The target is an AsnC family transcriptional regulator from Alphaproteobacteria.

Target sequence: MQLDDTDRKLIVLLAQNARTPVSELGRRLGIARTTVQARIDRLVTNKVIAGFTIRKGEILKSAIRATVMICVEPNAGASVLSRLKTLAGIESVHTVSGRVDMIVEVSSPSTEALDFVLDQIGQASGVKSSESLIHLSTKIERSG

Starting nanobody, numbered sequentially along its chain: EVQLVESGGGLVQAGGSLRLSCVASGITIGNNYLAWYRQPPGNERDWVATIHLDKTYYADSVKGRFTVSRDNAKNTLYLQMNSLEPEDTATYYCWDHYNAIWGQGTLVTVSS

In silico complex, binder last:
């Protein structure tokens, strides 16, 4: 499926606020409401838009976040990743270039639960070393 | 009072089966991250199995033999253990990550 400029603008607007009324999307894009709806339906049907979700507010949000930097034994990357997939609160895992091999973003409801998860990461077979950076506050957070 | 209580442990012959239960009270387990760990005598706790939402994961040593499940109506986490081996001898604990609590443990002894 090919995306045109209108599709790309529509995706940007929905990424900023998925609840933007179809009438407002039409006004901003210069197209009819029915055309907006048809475009959204097509984008979802063709899995250009994989789905819609929410950002959790403070009452639903995990209280504590951390970034974990991991060095991995040679040839252990797949097994480490497999173990990380099983741990609670793993938000993302990236392989990276540089001094470390992976960066893991973790969220946790409490210091006790976080401490346990960090221990599990450090003890995982194939993890050579780990260093945790516990977030104190989030100063800038953007989506889209 | 918030607690998790494991039961179903005991002595079993190698090749046998057991079903462990972990009943929650004072909390609702819902779709929480729930896991089974085990502590062999004189060793640290090892991860066994996890259930979160509709996904299950298993340690390599138990894949194909153990099945984790939950029954939200009974507020209970289960571990079905088949084809037990002496190496499965351990105290088995359940863990609820959201509430950061452990159960008291149930001893499983597998004799040769």
């Amino acid at each position: 499926m090919q995306l045109d400029d209108t599709d790309r603008k529509l995706i940007v607007l929905l990424a900023q606020n998925a609840r933007t009324p179809v009438s407002e999307l039409g006004r901003r894009l210069g197209i009819a409401r029915t055309t907006v709806q048809a475009r959204i339906d097509r984008l979802v049907t063709n899995k250009v838009i994989a789905g819609f979700t929410i950002r959790k507010g403070e009452i639903l949000k995990s209280a504590i976040r951390a970034t974990v930097m991991i060095c991995v034994e040679p040839n252990a990357g797949a097994s480490v990743l497999s173990r990380l997939k099983t741990l609670a609160g793993i938000e993302s895992v990236h392989t990276v270039s540089g001094r470390v091999d992976m960066i893991v973003e973790v969220s946790s409801p409490s210091t006790e639960a976080l401490d346990f998860v960090l221990d599990q990461i450090g003890q995982a077979s194939g993890v050579k070393s780990s260093e945790s950076l516990i977030h104190l506050s989030t100063k800038i957070e953007r989506s889209g | 009072e918030v607690q998790l209580v494991e039961s179903g442990g005991g002595l079993v012959q190698a090749g046998g089966s057991l079903r462990l239960s972990c009943v929650a009270s004072g909390i609702t387990i819902g779709n929480n991250y729930l896991a089974w760990y085990r502590q062999p005598p004189g060793n640290e706790r090892d991860w066994v199995a996890t259930i979160h939402l509709d996904k299950t994961y298993y340690a390599d040593s138990v894949k194909g033999r153990f099945t984790v499940s939950r029954d939200n109506a009974k507020n209970t986490l289960y571990l079905q253990m088949n084809s037990l081996e002496p190496e499965d001898t351990a105290t088995y604990y359940c863990w609820d990550h959201y509430n950061a609590i452990w159960g008291q443990g149930t001893l499983v002894t597998v004799s040769s």

All structures and binding outcomes here are computed predictions, not measurements.

## Variant 1: Y33R

How does Y33R, in the binder's CDR1, look for binding?

Result: Poor; predicted binding deteriorates. Y33 lies against target T86, L87 and A88 and hydrogen-bonds to the T86 backbone, whereas the arginine variant cannot be placed reliably. A flexible, charged side chain probably replaces the flat ring poorly. We keep the starting design.

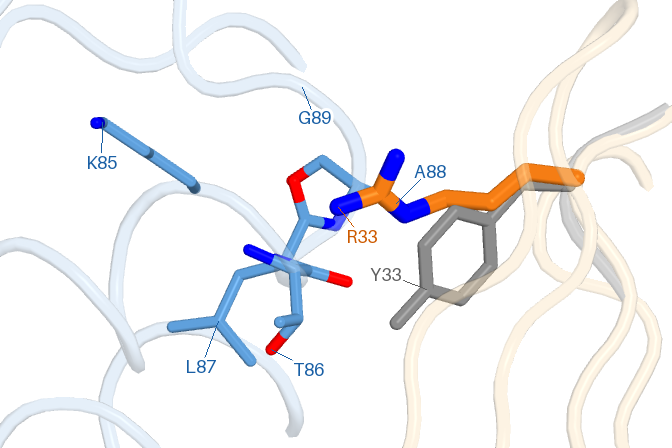
Y33R laid onto the earlier pose near target T86, L87 and A88, with the old side chain gray, the new one orange and target residues blue. Here and below, any dashes link polar atoms that lie close in one sampled model; the description keeps to bonds found in a majority of the models.

## Variant 2: A100G

Can you tell me whether A100G, in CDR3, binds more or less avidly than the best design so far?

Result: Far less avidly, by prediction. A100 touches A113 in a target helix, and with glycine no dependable binding arrangement emerges. The lost methyl group may matter, or glycine may loosen the loop. Alanine stays.

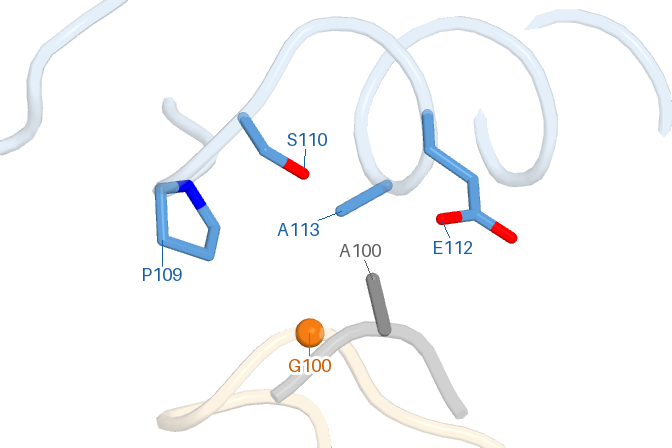
A100G beside target E112 and A113.

## Variant 3: Y57E/Y98P

Should Y57E/Y98P go into the affinity-maturation round?

Result: No; it is predicted to undermine binding severely. Y57 in CDR2 rests on target T86, while Y98 in CDR3 only grazes target P109. The variant's contacts are uncertain. Glutamate trades a ring for a charge and proline constrains the backbone, so either could be responsible. Neither is kept.

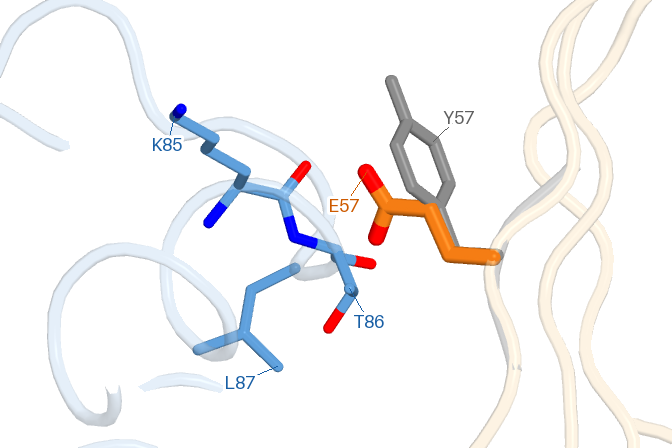
Y57E laid onto the earlier pose near target K85, T86 and L87.

## Variant 4: H97Q

What do you make of H97Q, in CDR3?

Result: Unremarkable, with predicted binding about the same. H97 touches target A88, P109 and A113, and glutamine retains only A88. Elsewhere, binder T50 gains contact with target T86, while binder Y33 loses its hydrogen bond and binder W95 loses target A113. Histidine appears dispensable, but with no gain we keep the starting design.

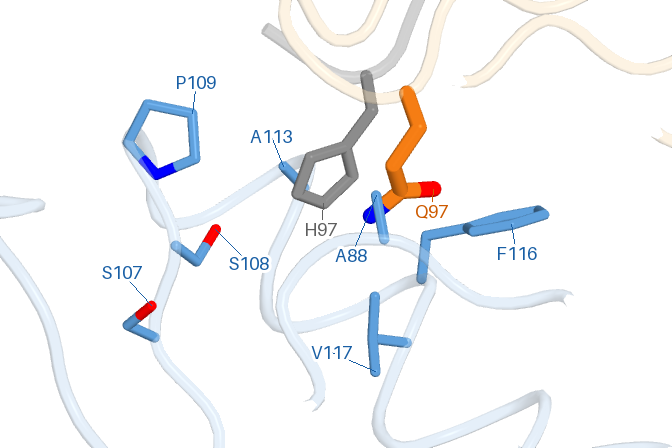
H97Q near target A88, P109 and A113.

## Variant 5: Y57S

Would you expect Y57S to bind more or less avidly than the best design so far?

Result: Less avidly, the prediction says. The binder's tyrosine covers target T86, and with serine the modeled complex is uncertain. Serine also carries a hydroxyl, which suggests that the ring's reach and surface are what count. Y57 stays.

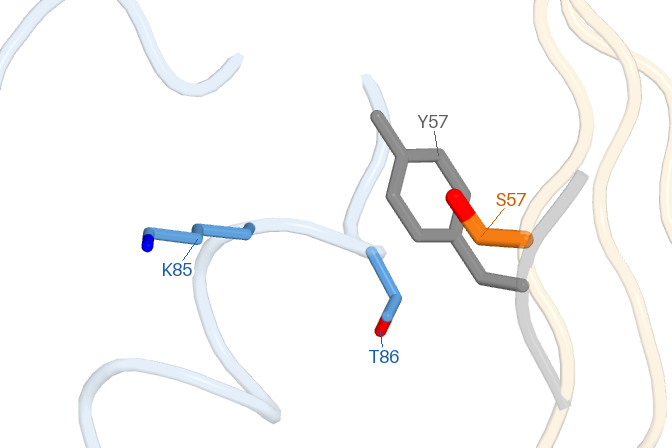
Y57S beside target K85 and T86.

## Variant 6: Y98R/A100W

Does the CDR3 pair Y98R/A100W belong in affinity maturation?

Result: No; computed binding falls sharply. Before the edits, Y98 brushes target P109 and A100 sits against target A113; afterward, no trustworthy placement is found. Tryptophan may be too large for alanine's place against the helix, although we cannot separate its effect from the arginine's. Both are dropped.

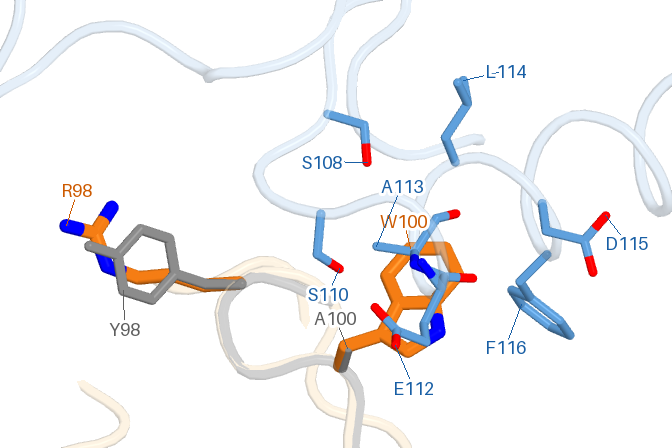
Y98R/A100W laid onto the earlier pose near target S110, E112 and A113.

## Variant 7: N31S/Y33P

How does N31S/Y33P, in CDR1, look for binding?

Result: Poor; modeled binding weakens. N31 has no lasting contact with the target, but Y33 covers the target's T86 to A88 stretch. The variant's contacts cannot be established. Losing the aromatic ring is the likelier cause, though N31S is not tested alone. The starting design stands.

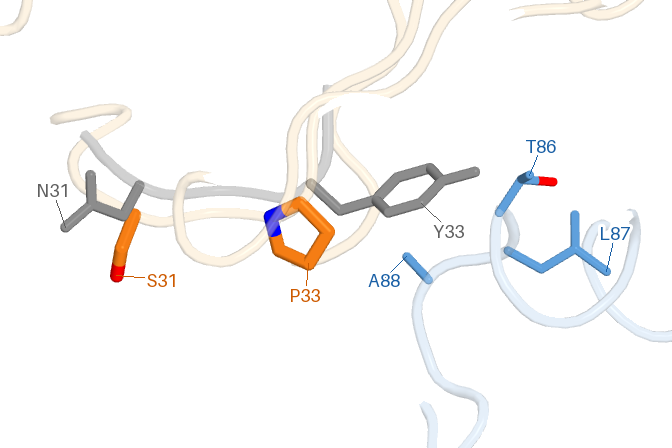
N31S/Y33P with target T86, L87 and A88.

## Variant 8: Y33W

Does Y33W hold the target more or less avidly than the best design so far?

Result: More avidly, by prediction. Tryptophan keeps the contacts with target L87 and A88 but gives up tyrosine's packing and hydrogen bond at target T86. The contacts alone therefore do not explain the gain; perhaps the broader ring fits this nonpolar piece of loop better. Y33W is carried forward.

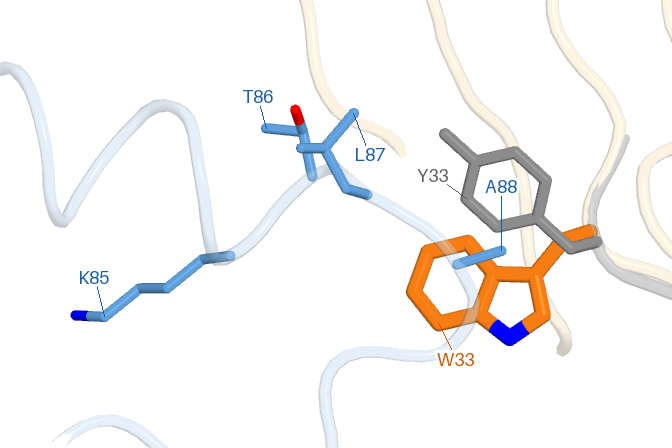
Y33W beside target T86, L87 and A88.

## Variant 9: Y57W/A100I

Should we take Y57W/A100I into affinity maturation?

Result: No; binding is expected to suffer badly. In the best design so far, Y57 meets target T86 and A100 meets target E112 and A113. With both enlarged, the binder has no well-defined position. Branched isoleucine may crowd the helix, or tryptophan may fit poorly at 57. We keep neither.

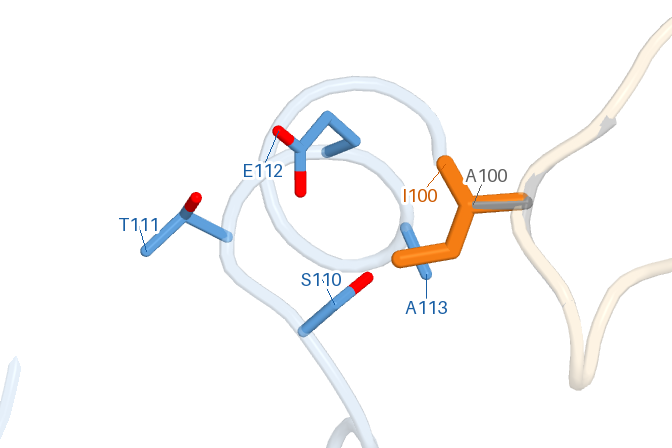
A100I laid onto the earlier pose near target E112 and A113.

## Variant 10: H52G/H97N

What are the prospects for H52G/H97N?

Result: Promising: predicted binding improves. Position 52 in CDR2 makes no consistent target contact before or after. At 97, histidine touches target A88 and A113, and asparagine only A88, while binder Y57 newly reaches target K85. The smaller residues may let the loops settle differently, but neither edit can be credited alone. Both join Y33W in the best design so far.

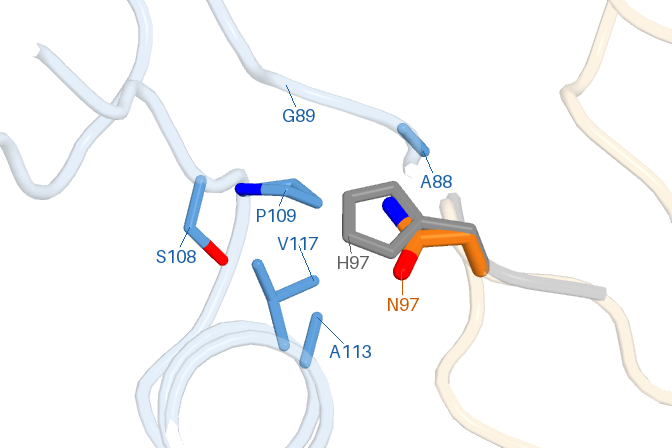
H97N near target A88, P109 and A113.

## Variant 11: W33T/Y98V

May I ask whether W33T/Y98V binds more or less avidly than the best design so far?

Result: Much less avidly, as modeled. W33 lies on target L87 and A88, and Y98 now rests on target P109. With both rings gone, the binding arrangement is unresolved. Short, branched side chains plausibly cannot cover these target loop residues, though the two effects are inseparable here. Both rings stay.

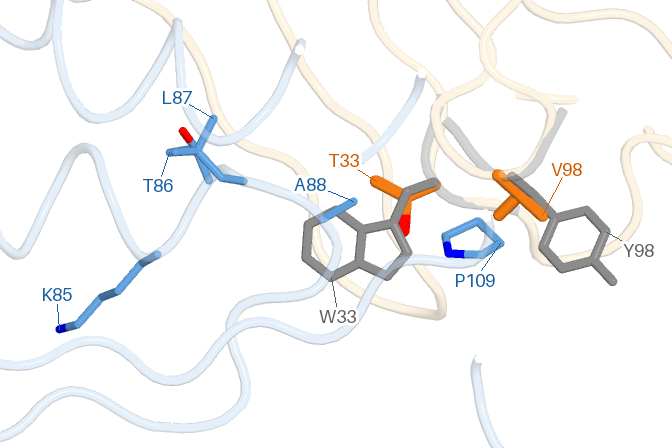
W33T/Y98V laid onto the earlier pose near target L87, A88 and P109.

## Variant 12: T50A/Y57V

Would you advance the CDR2 pair T50A/Y57V to affinity maturation?

Result: No; it brings a large predicted loss of binding. T50 just skims target T86, and Y57 contacts target K85 and T86. The new contacts are too uncertain to read, but shrinking both side chains may leave that helix end uncovered. The pair is set aside.

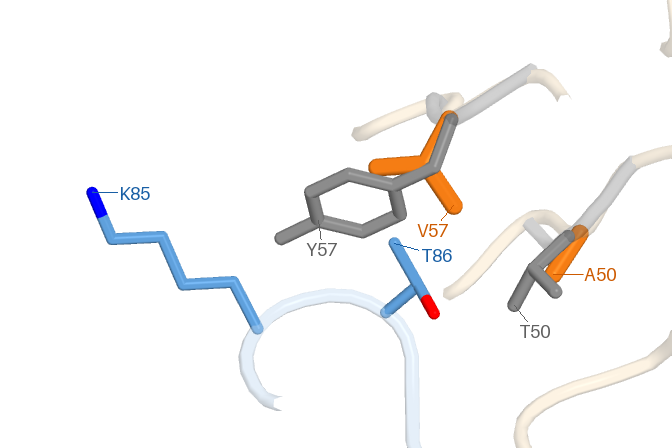
T50A/Y57V laid onto the earlier pose near target K85 and T86.

## Variant 13: W33Y

How does W33Y look, now that the binder carries G52 and N97?

Result: Poor; computed binding declines. Tyrosine touches target T86 as well as the L87 and A88 that tryptophan covers. Touching more residues is evidently not enough, and the preference for tryptophan holds in both backgrounds. W33 remains.

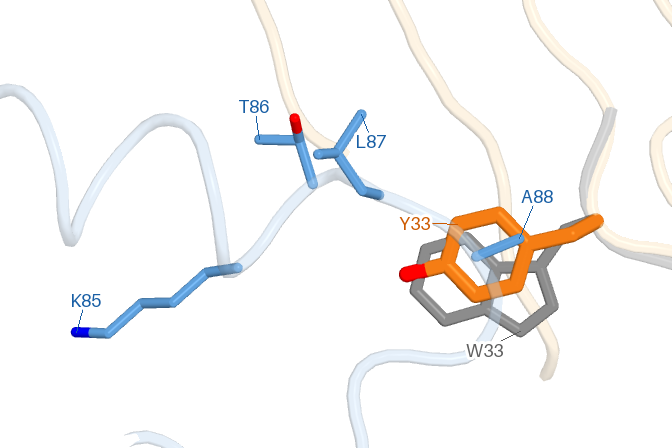
W33Y beside target T86, L87 and A88.

## Variant 14: W33Y/N97E

Will W33Y/N97E bind more or less avidly than the best design so far?

Result: Far less avidly, in the prediction. W33 and N97 both contact target A88, with W33 also on target L87, and the variant has no reliable placement. Since W33Y alone costs less, glutamate probably adds to the damage, perhaps by putting a charge against nonpolar A88. Neither edit is kept.

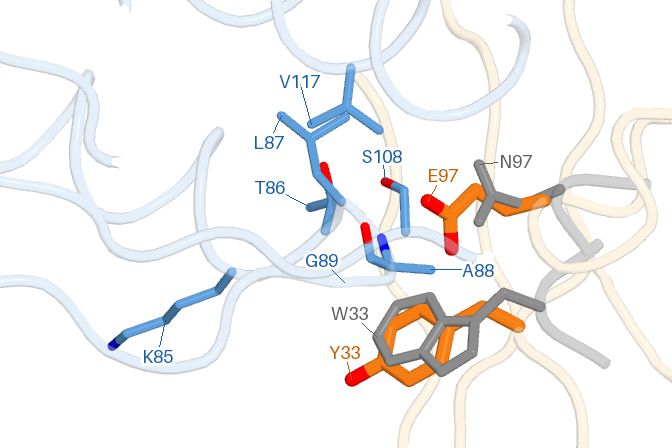
W33Y/N97E near target T86, L87 and A88.

## Variant 15: T50V/T56P

Should T50V/T56P, in CDR2, go into the affinity-maturation round?

Result: Yes; it is predicted to boost binding. Valine sits against target T86, which threonine hardly reaches, while position 56 has no steady contact either way. Binder W33 gains a hydrogen bond to the T86 backbone and a contact with target F116. Binder L53 also meets T86, though binder Y57 loses target K85.

Swapping a hydroxyl for a methyl may improve packing, and proline may stiffen the loop, but their shares are unknown. Both are carried forward.

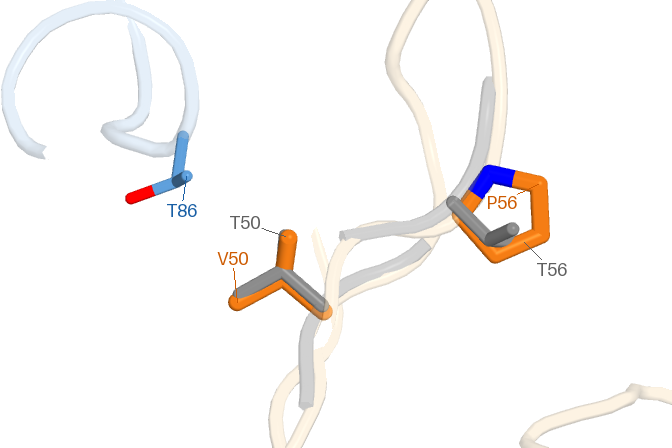
T50V/T56P with target T86.

## Variant 16: Y57R

How would you rate Y57R for binding?

Result: Very poor; predicted binding drops steeply. Y57 lies against target T86, and with arginine no convincing complex forms. As with serine, losing the ring may be the cause, and a positive charge near target K85 could add repulsion. Y57 is retained.

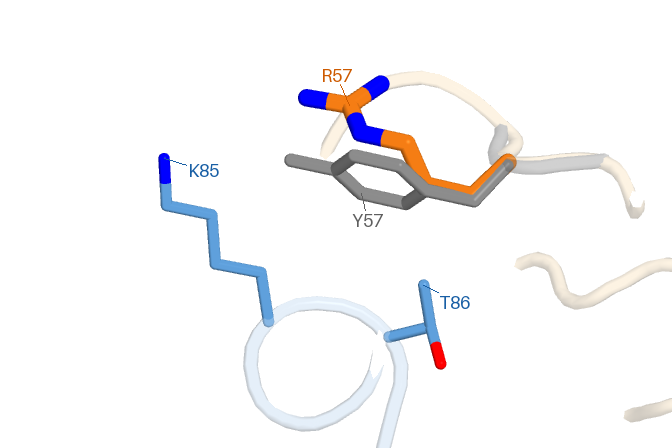
Y57R laid onto the earlier pose near target K85 and T86.

## What does this target want?

The best design overall carries Y33W/T50V/H52G/T56P/H97N. It is predicted to bind far better than the starting nanobody, and its interface is modeled with confidence.

Final sequence: EVQLVESGGGLVQAGGSLRLSCVASGITIGNNWLAWYRQPPGNERDWVAVIGLDKPYYADSVKGRFTVSRDNAKNTLYLQMNSLEPEDTATYYCWDNYNAIWGQGTLVTVSS

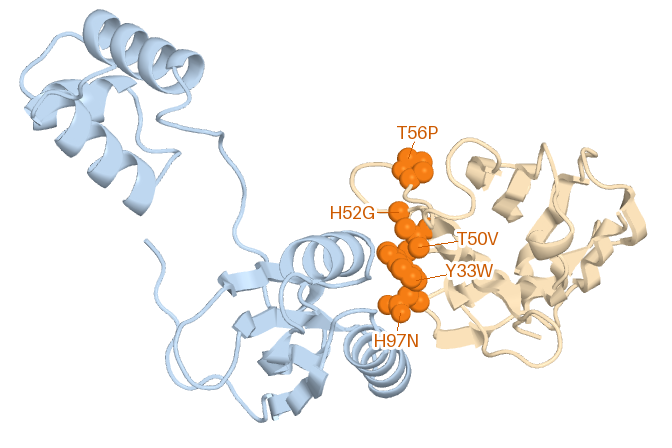
The whole final complex, with the target pale blue, the binder pale orange and side chains that differ from the start as orange spheres.

The predictions favor a binder that surrounds target T86, L87 and A88 with aromatic and nonpolar side chains. Tryptophan is the best residue tried at binder position 33, where it covers this stretch and hydrogen-bonds to its backbone. Binder W47, V50, L53 and Y57 gather around T86, and every variant that replaces Y57 fares worse. V50 with P56, and G52 with N97, are favored as pairs.

Along the target helix from E112 to Q120, binder Y37, W95 and W102 contact F116, and Y37 hydrogen-bonds to Q120. These three are never edited, so their importance is inferred from contacts alone. Binder A100 fits against target E112 and A113, and binder Y98 rests on target P109.

The predictions argue against losing the aromatic rings at binder positions 33 and 57, and against glycine at 100. Less directly, through paired edits, they disfavor bulk at 100, a negative charge at 97 and replacing Y98. They favor broad rings on the target's T86 to A88 stretch, a neutral residue at 97 and a small alanine against the helix.